The target is a fibronectin type-III domain-containing protein from Flavobacteriaceae.

Target sequence: MKRWILCLSLLCFSCDDITEVEDISEETLVVLAPVNDAVVITNNLTFTWEGVEAAETYHLQIATPNFASAVQIVKDTTLNTTSFATTLNNNSYQWRVRAEKSGYHTTYTTQNFRVEE

Starting antibody Fv, numbered sequentially along each chain: VH: DVQLQESGPSLVKPSQTLSLTCSVTGDSVKRRMWSWIRKFPGNRLEYMGYVDGDDETTYNPSLKSRISITRDTSKNQYYLDLNSVTTEDTATYYCANKSGEYWGQGTLVTVSA VL: DIVLTQSPATLSVTPGNSVSLSCRASQSVSNILHWYQQKSHESPRLLIKFASESMSGIPSRFSGSGSGTDFTLSINSVETEDFGMYFCQQDDNSPYTFGGGTKLEIK

Predicted complex (target, then binder):
Amino acid sequence: MKRWILCLSLLCFSCDDITEVEDISEETLVVLAPVNDAVVITNNLTFTWEGVEAAETYHLQIATPNFASAVQIVKDTTLNTTSFATTLNNNSYQWRVRAEKSGYHTTYTTQNFRVEE
Amino acid sequence: DVQLQESGPSLVKPSQTLSLTCSVTGDSVKRRMWSWIRKFPGNRLEYMGYVDGDDETTYNPSLKSRISITRDTSKNQYYLDLNSVTTEDTATYYCANKSGEYWGQGTLVTVSA
Amino acid sequence: DIVLTQSPATLSVTPGNSVSLSCRASQSVSNILHWYQQKSHESPRLLIKFASESMSGIPSRFSGSGSGTDFTLSINSVETEDFGMYFCQQDDNSPYTFGGGTKLEIK
């Protein structure tokens, strides 16, 4: 049989690559700071994480004392950067962040921390 | 090409539950984040809340005791339930993805005795 | 709640002229502010995200600027299809909120 059948198959697969939005749901977001169980000695904090290559935005939340038993969701923001600065009172907190693209998202990466200025 | 379509009653009596369906085509409801937004008479828009791919919800606190947003991944649909409605809940209801790229056409719901 | 105050409430403009629409936030939202257009009997259309990032397919005459509390949507050389409502929206903090809107109408 002729080699043309292999060429047609390759062309079909190449055409299909153009139309799909990348699904980032299996990517893992890596947090840089504050790390889990950090004790932060200033009220001015910067939260940082590594970018996820295909991400368009990040969703960041901060809860006190944690998300499971939250007295307050202190921050609930959608960002197009990989860092976030805010001022927090002395307390125990949990923060989490995930990458998002066209409605797909990673799981949240979650850290505990405390502020003791 | 993602398309959203609202469906449900156009008239609801006070104190009843308003229930709407958003049917999604061209994408999977299980992998995106989906919201409900309403537009009152006088052009005021209110973000009601959203549900994510893990079924975690974020609701407008003004609605938190009355609102529920749920999904059915087998039907590729998500839902709004709003309990104990009053005439002040009369609005055009939109489904949309959380980032606001895709919107349904909207459905007018009138709350009247 | 973060209140977004849009001004003016109504802009009457002759096609071909340029306009600026204002959105002011009650507290800083950084650049986390988006602009929507809604024409009569249509759904909202996202024009600009993150204060200044134009969505694909949006005419180049639309542009956004600002950060913090003061934001502007500019329309250079208004066309007849541009008439309708314009809303700003923030998703910097819950609840996410919209401005009261600016109606752009023909003069």

All structures and effects on binding described here are computational predictions, not measurements.

Round 1 introduces VH G53K in CDR-H2, where the glycine backbone hydrogen-bonds to target H105. The mutation is predicted to diminish binding, and the starting design remains the parent sequence, the best so far on which each round builds. The variant cannot be placed reliably on the target, possibly because a long, positive side chain fits poorly near target H105 and R98.

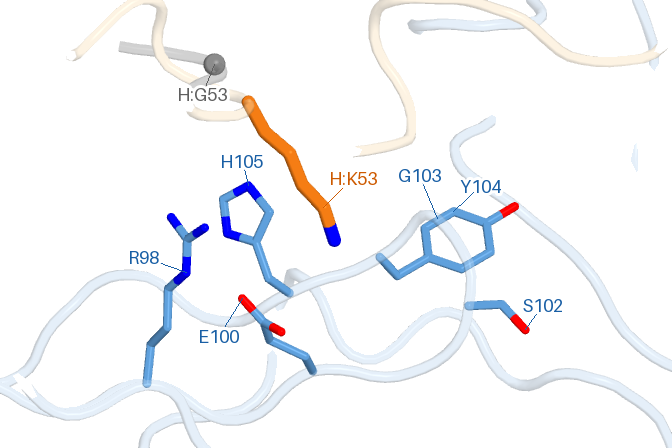
VH G53K near target R98, Y104 and H105, with the old side chain in gray, the new one in orange and target residues in blue. Dashes in these pictures mark polar contacts in a single prediction; the description keeps to bonds found in a majority of the models.

Round 2 tests VH D52A + VL I32R. The aspartate forms a salt bridge with target R98, and the isoleucine rests against target T78 and L79. The pair is computed to be strongly unfavorable and is discarded. No dependable binding mode emerges. Losing a charge pair or putting a charge into a nonpolar contact could each be responsible.

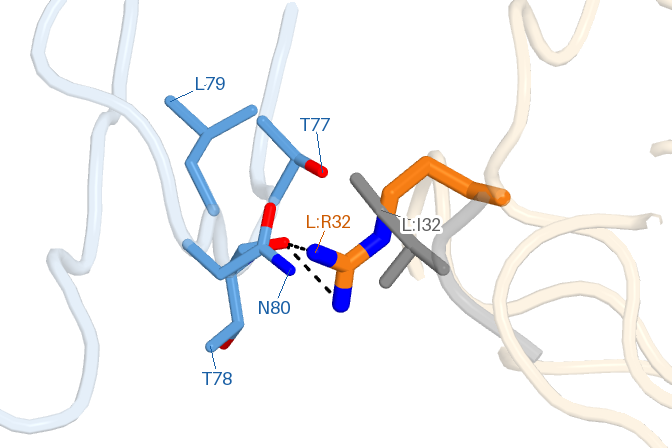
VL I32R beside target T78 and L79.

In round 3, VH R31A replaces a CDR-H1 arginine that pairs with target D23 and lies against Y104. Predicted binding is essentially unchanged, and the parent sequence stays. Alanine still touches target Y104, and VH M33 gains contact with target R98, so the lost salt bridge appears dispensable.

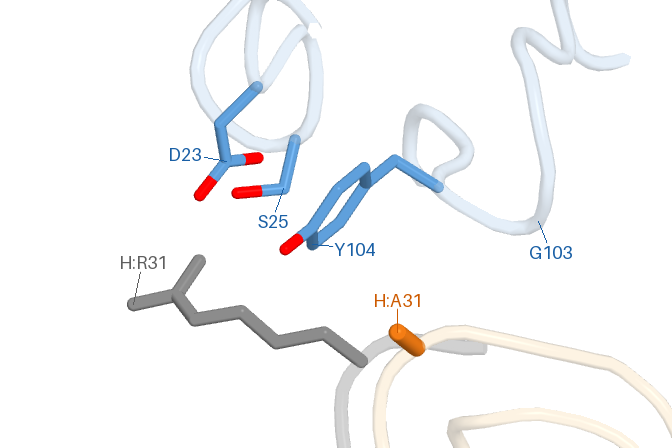
VH R31A with target D23 and Y104.

Round 4 makes VL F50V in CDR-L2, where the phenylalanine covers target T57, T78, L79 and N80. The variant is predicted to bind more weakly and is dropped. Its placement is uncertain, but valine is probably too small to span this patch.

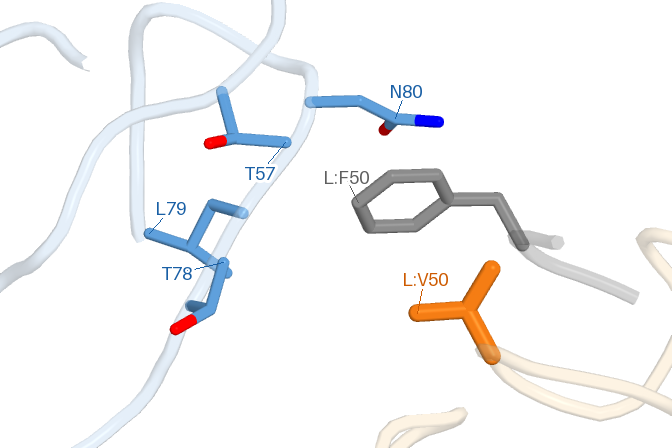
VL F50V facing target T57, T78, L79 and N80.

Round 5 examines VH M33L. This CDR-H1 methionine contacts target E100, G103 and H105, and shares a backbone hydrogen bond with G103. The mutation is expected to reduce affinity, so methionine is retained. The leucine's contacts cannot be assigned with confidence; its branched shape may fit less well than a flexible, unbranched chain.

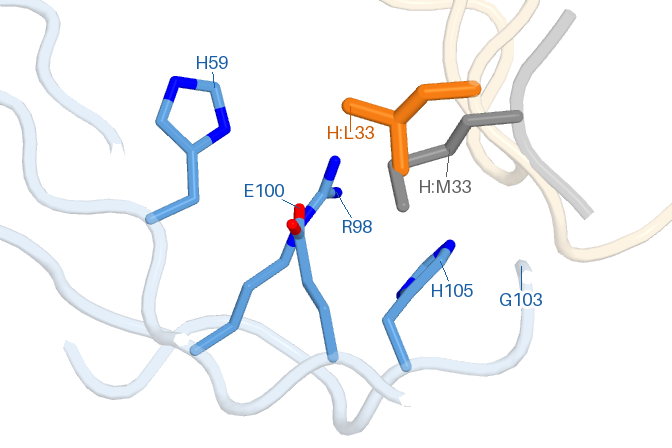
VH M33L among target E100, G103 and H105.

In round 6, VL Y96A removes a CDR-L3 ring that only grazes target H59, D76 and T78. The mutation is computed to be about neutral and is not adopted. Alanine has no persistent contact, while hydrogen bonds appear from the VL D91 backbone to target T77 and from VL N93 to target K75, perhaps offsetting a small loss.

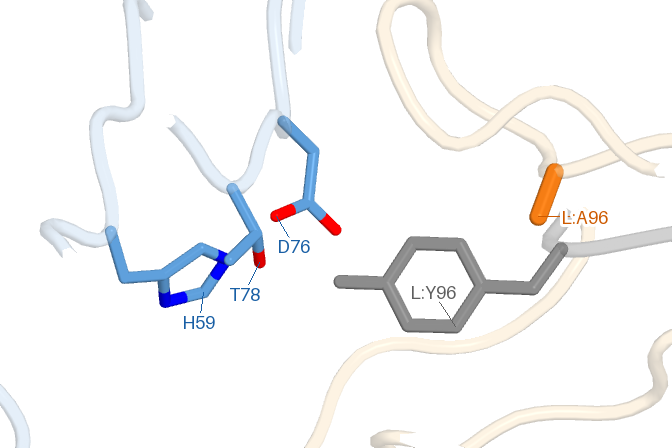
VL Y96A near target H59, D76 and T78.

Round 7 tests VL F50D, again replacing the ring over target T57 and T78 to N80. This is predicted to diminish binding, and the parent sequence stands. The complex is not modelled reliably. With both a smaller hydrophobic residue and an acid disfavored, the patch seems to prefer a broad nonpolar face.

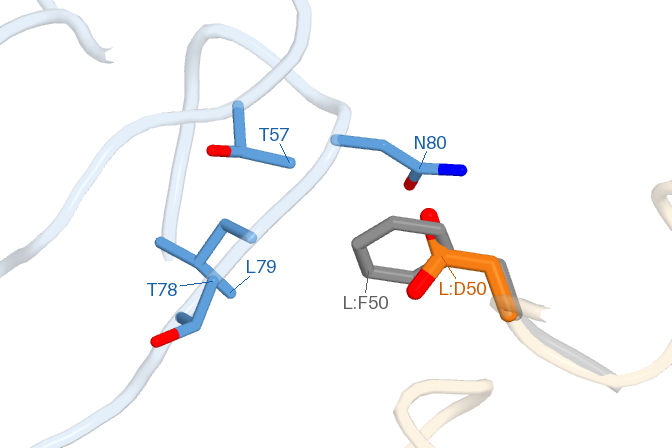
VL F50D, superimposed on the earlier design's pose, with target T57, T78, L79 and N80.

Round 8 introduces VL D91H in CDR-L3, where the aspartate makes a backbone-to-backbone hydrogen bond with target T78. The mutation is predicted to boost binding and enters the parent sequence. Histidine keeps that bond, and VL S94 gains one to target D76. Removing a negative charge from a loop facing this acidic residue may help.

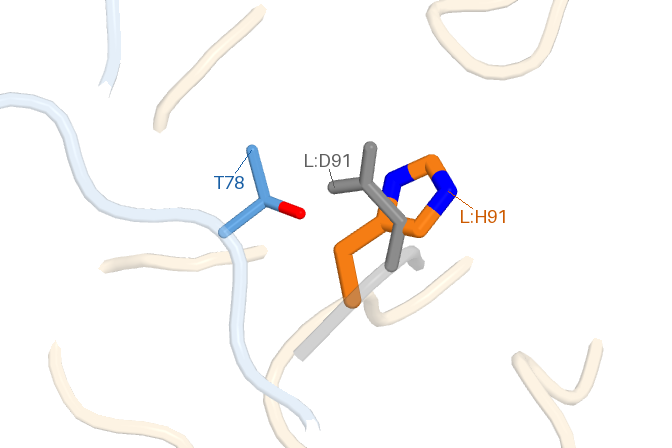
VL D91H next to target T78.

Round 9 combines VL H91Y + N93L. The histidine holds the backbone bond to target T78, while the asparagine hydrogen-bonds to the main chain of target V74 and D76 and leans on K75. The variant is predicted to bind much more weakly and is set aside. It has no well-defined pose. Leucine cannot make the amide's hydrogen bonds and tyrosine may crowd the loop, but their effects cannot be separated.

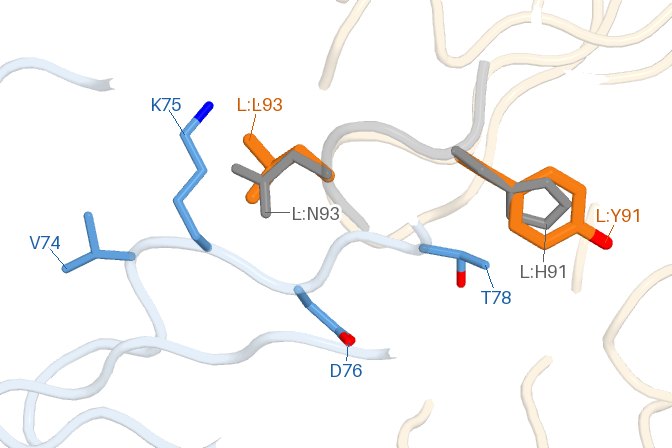
VL H91Y + N93L along target V74, K75, D76 and T78.

In round 10, VL N31Y replaces a CDR-L1 asparagine that hydrogen-bonds to target N80. The mutation is computed to be unfavorable and is not kept. Tyrosine bonds to both the side chain and the backbone of N80, so the contacts do not explain the result.

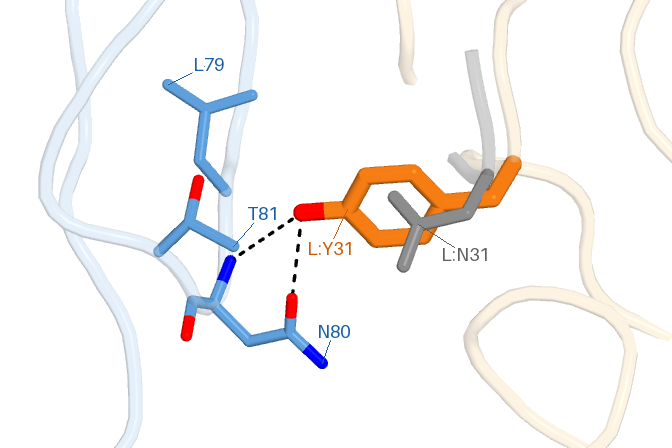
VL N31Y beside target L79, N80 and T81.

Round 11 tests VH D52E + VL N31L, altering the salt bridge to target R98 and the hydrogen bond to target N80, respectively. Expected affinity is about the same, leaving the parent sequence in place. Glutamate preserves the bridge and adds a hydrogen bond to target Y108, whereas leucine makes no lasting contact and VH M33 loses touch with target E100. Gains and losses may cancel.

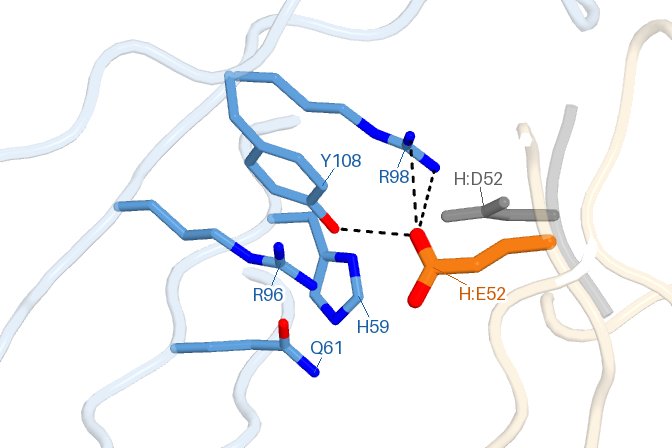
VH D52E with target R96, R98 and Y108.

Round 12 makes VL D92E in CDR-L3, where the aspartate forms a salt bridge with target K75 and a hydrogen bond with T77. The mutation is expected to enhance affinity and is carried forward. Glutamate lies against target F84, and the backbones of VL E92 and H91 both bond to target T77. The extra methylene plausibly reaches the ring and lets the loop settle along the target strand.

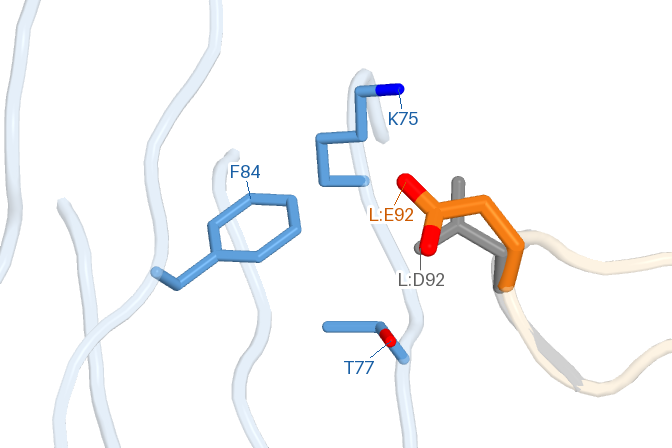
VL D92E near target K75, T77 and F84.

In round 13, VL S30L changes a CDR-L1 serine that has no consistent target contact. The variant is predicted to bind more tightly and becomes the parent sequence. Leucine meets target F84, probably burying more of that hydrophobic ring. Elsewhere, VH T58 gains a hydrogen bond to target D76, while packing is lost between VH Y50 and target H59 and between VL S94 and target D76.

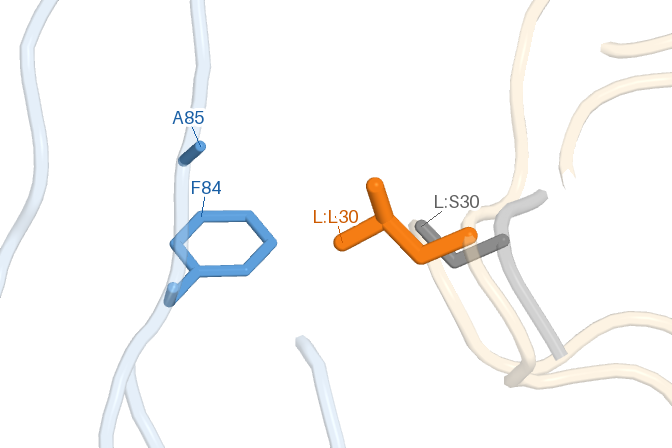
VL S30L beside target F84 and A85.

Round 14 combines VH G53S + T58S in CDR-H2. The glycine by now has no stable contact, and the threonine hydrogen-bonds to target D76. The pair is computed to be favorable, and both are kept. VH S53 hydrogen-bonds to target H105, VH S58 only brushes target D76, and VH D52 regains its salt bridge with target R98. A small polar residue may suit position 53 where lysine does not, although neither serine is tested alone.

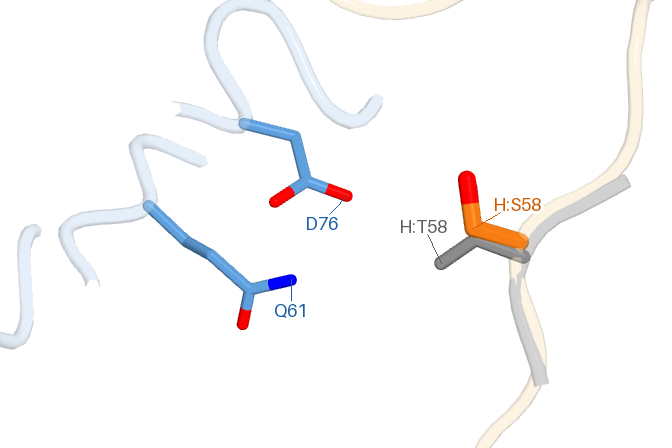
VH T58S with target Q61 and D76.

Round 15 introduces VH Y50S, replacing a CDR-H2 tyrosine that hydrogen-bonds to target Q61 and D76 and presses against the latter. The mutation is predicted to diminish binding sharply and is rejected. Serine does not engage the target, and VH R32, M33 and K98 lose contacts with target S102, H59 and T78, respectively. The tyrosine therefore seems to support the seating of VH beyond its own contacts.

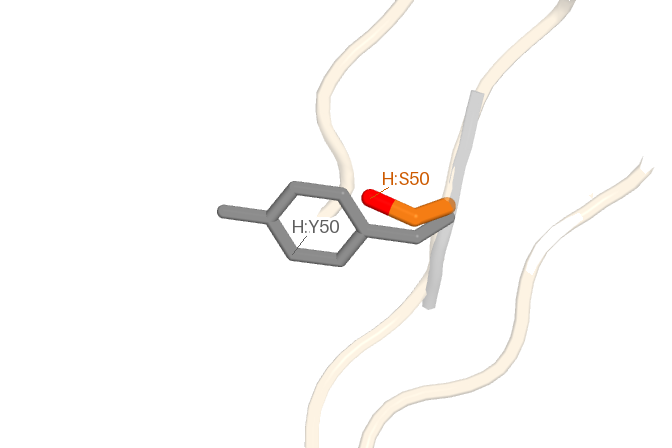
VH Y50S, with the earlier binder superimposed on the new pose and no target residue close enough to draw.

The best design is that of round 14, which carries VH G53S + T58S and VL S30L + D91H + D92E. It is predicted to bind much more tightly than the starting Fv, with a confidently modelled interface.

Final sequence: VH: DVQLQESGPSLVKPSQTLSLTCSVTGDSVKRRMWSWIRKFPGNRLEYMGYVDSDDETSYNPSLKSRISITRDTSKNQYYLDLNSVTTEDTATYYCANKSGEYWGQGTLVTVSA VL: DIVLTQSPATLSVTPGNSVSLSCRASQSVLNILHWYQQKSHESPRLLIKFASESMSGIPSRFSGSGSGTDFTLSINSVETEDFGMYFCQQHENSPYTFGGGTKLEIK

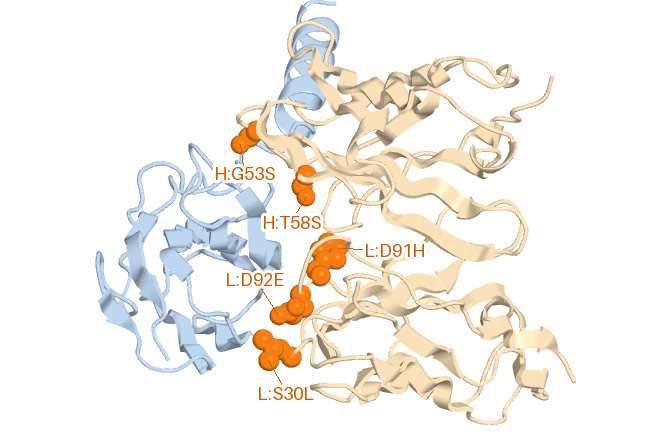
The final complex, with the target in pale blue, the binder in pale orange and side chains that differ from the start as orange spheres.

The predictions favor a binder that follows the target strand from V74 to L79 with hydrogen bonds and covers the nonpolar patches beside it. In VL, this means backbone bonds from H91 and E92 to target T77, an amide at 93 facing the target main chain, leucine at 30 and glutamate at 92 against target F84, and an aromatic ring at 50 over target T57 and T78 to N80. In VH, they favor tyrosine at 50 for target Q61 and D76, and methionine over leucine at 33. Evidence from paired mutations also points to an acid at VH 52 for target R98, a small polar residue at VH 53 for target H105, and a hydrophobic residue at VL 32 for target L79.

The predictions argue against shrinking the aromatic residue at position 50 of either chain, and against lysine at VH 53 or tyrosine at VL 31. The combinations VH D52A + VL I32R and VL H91Y + N93L are also strongly disfavored.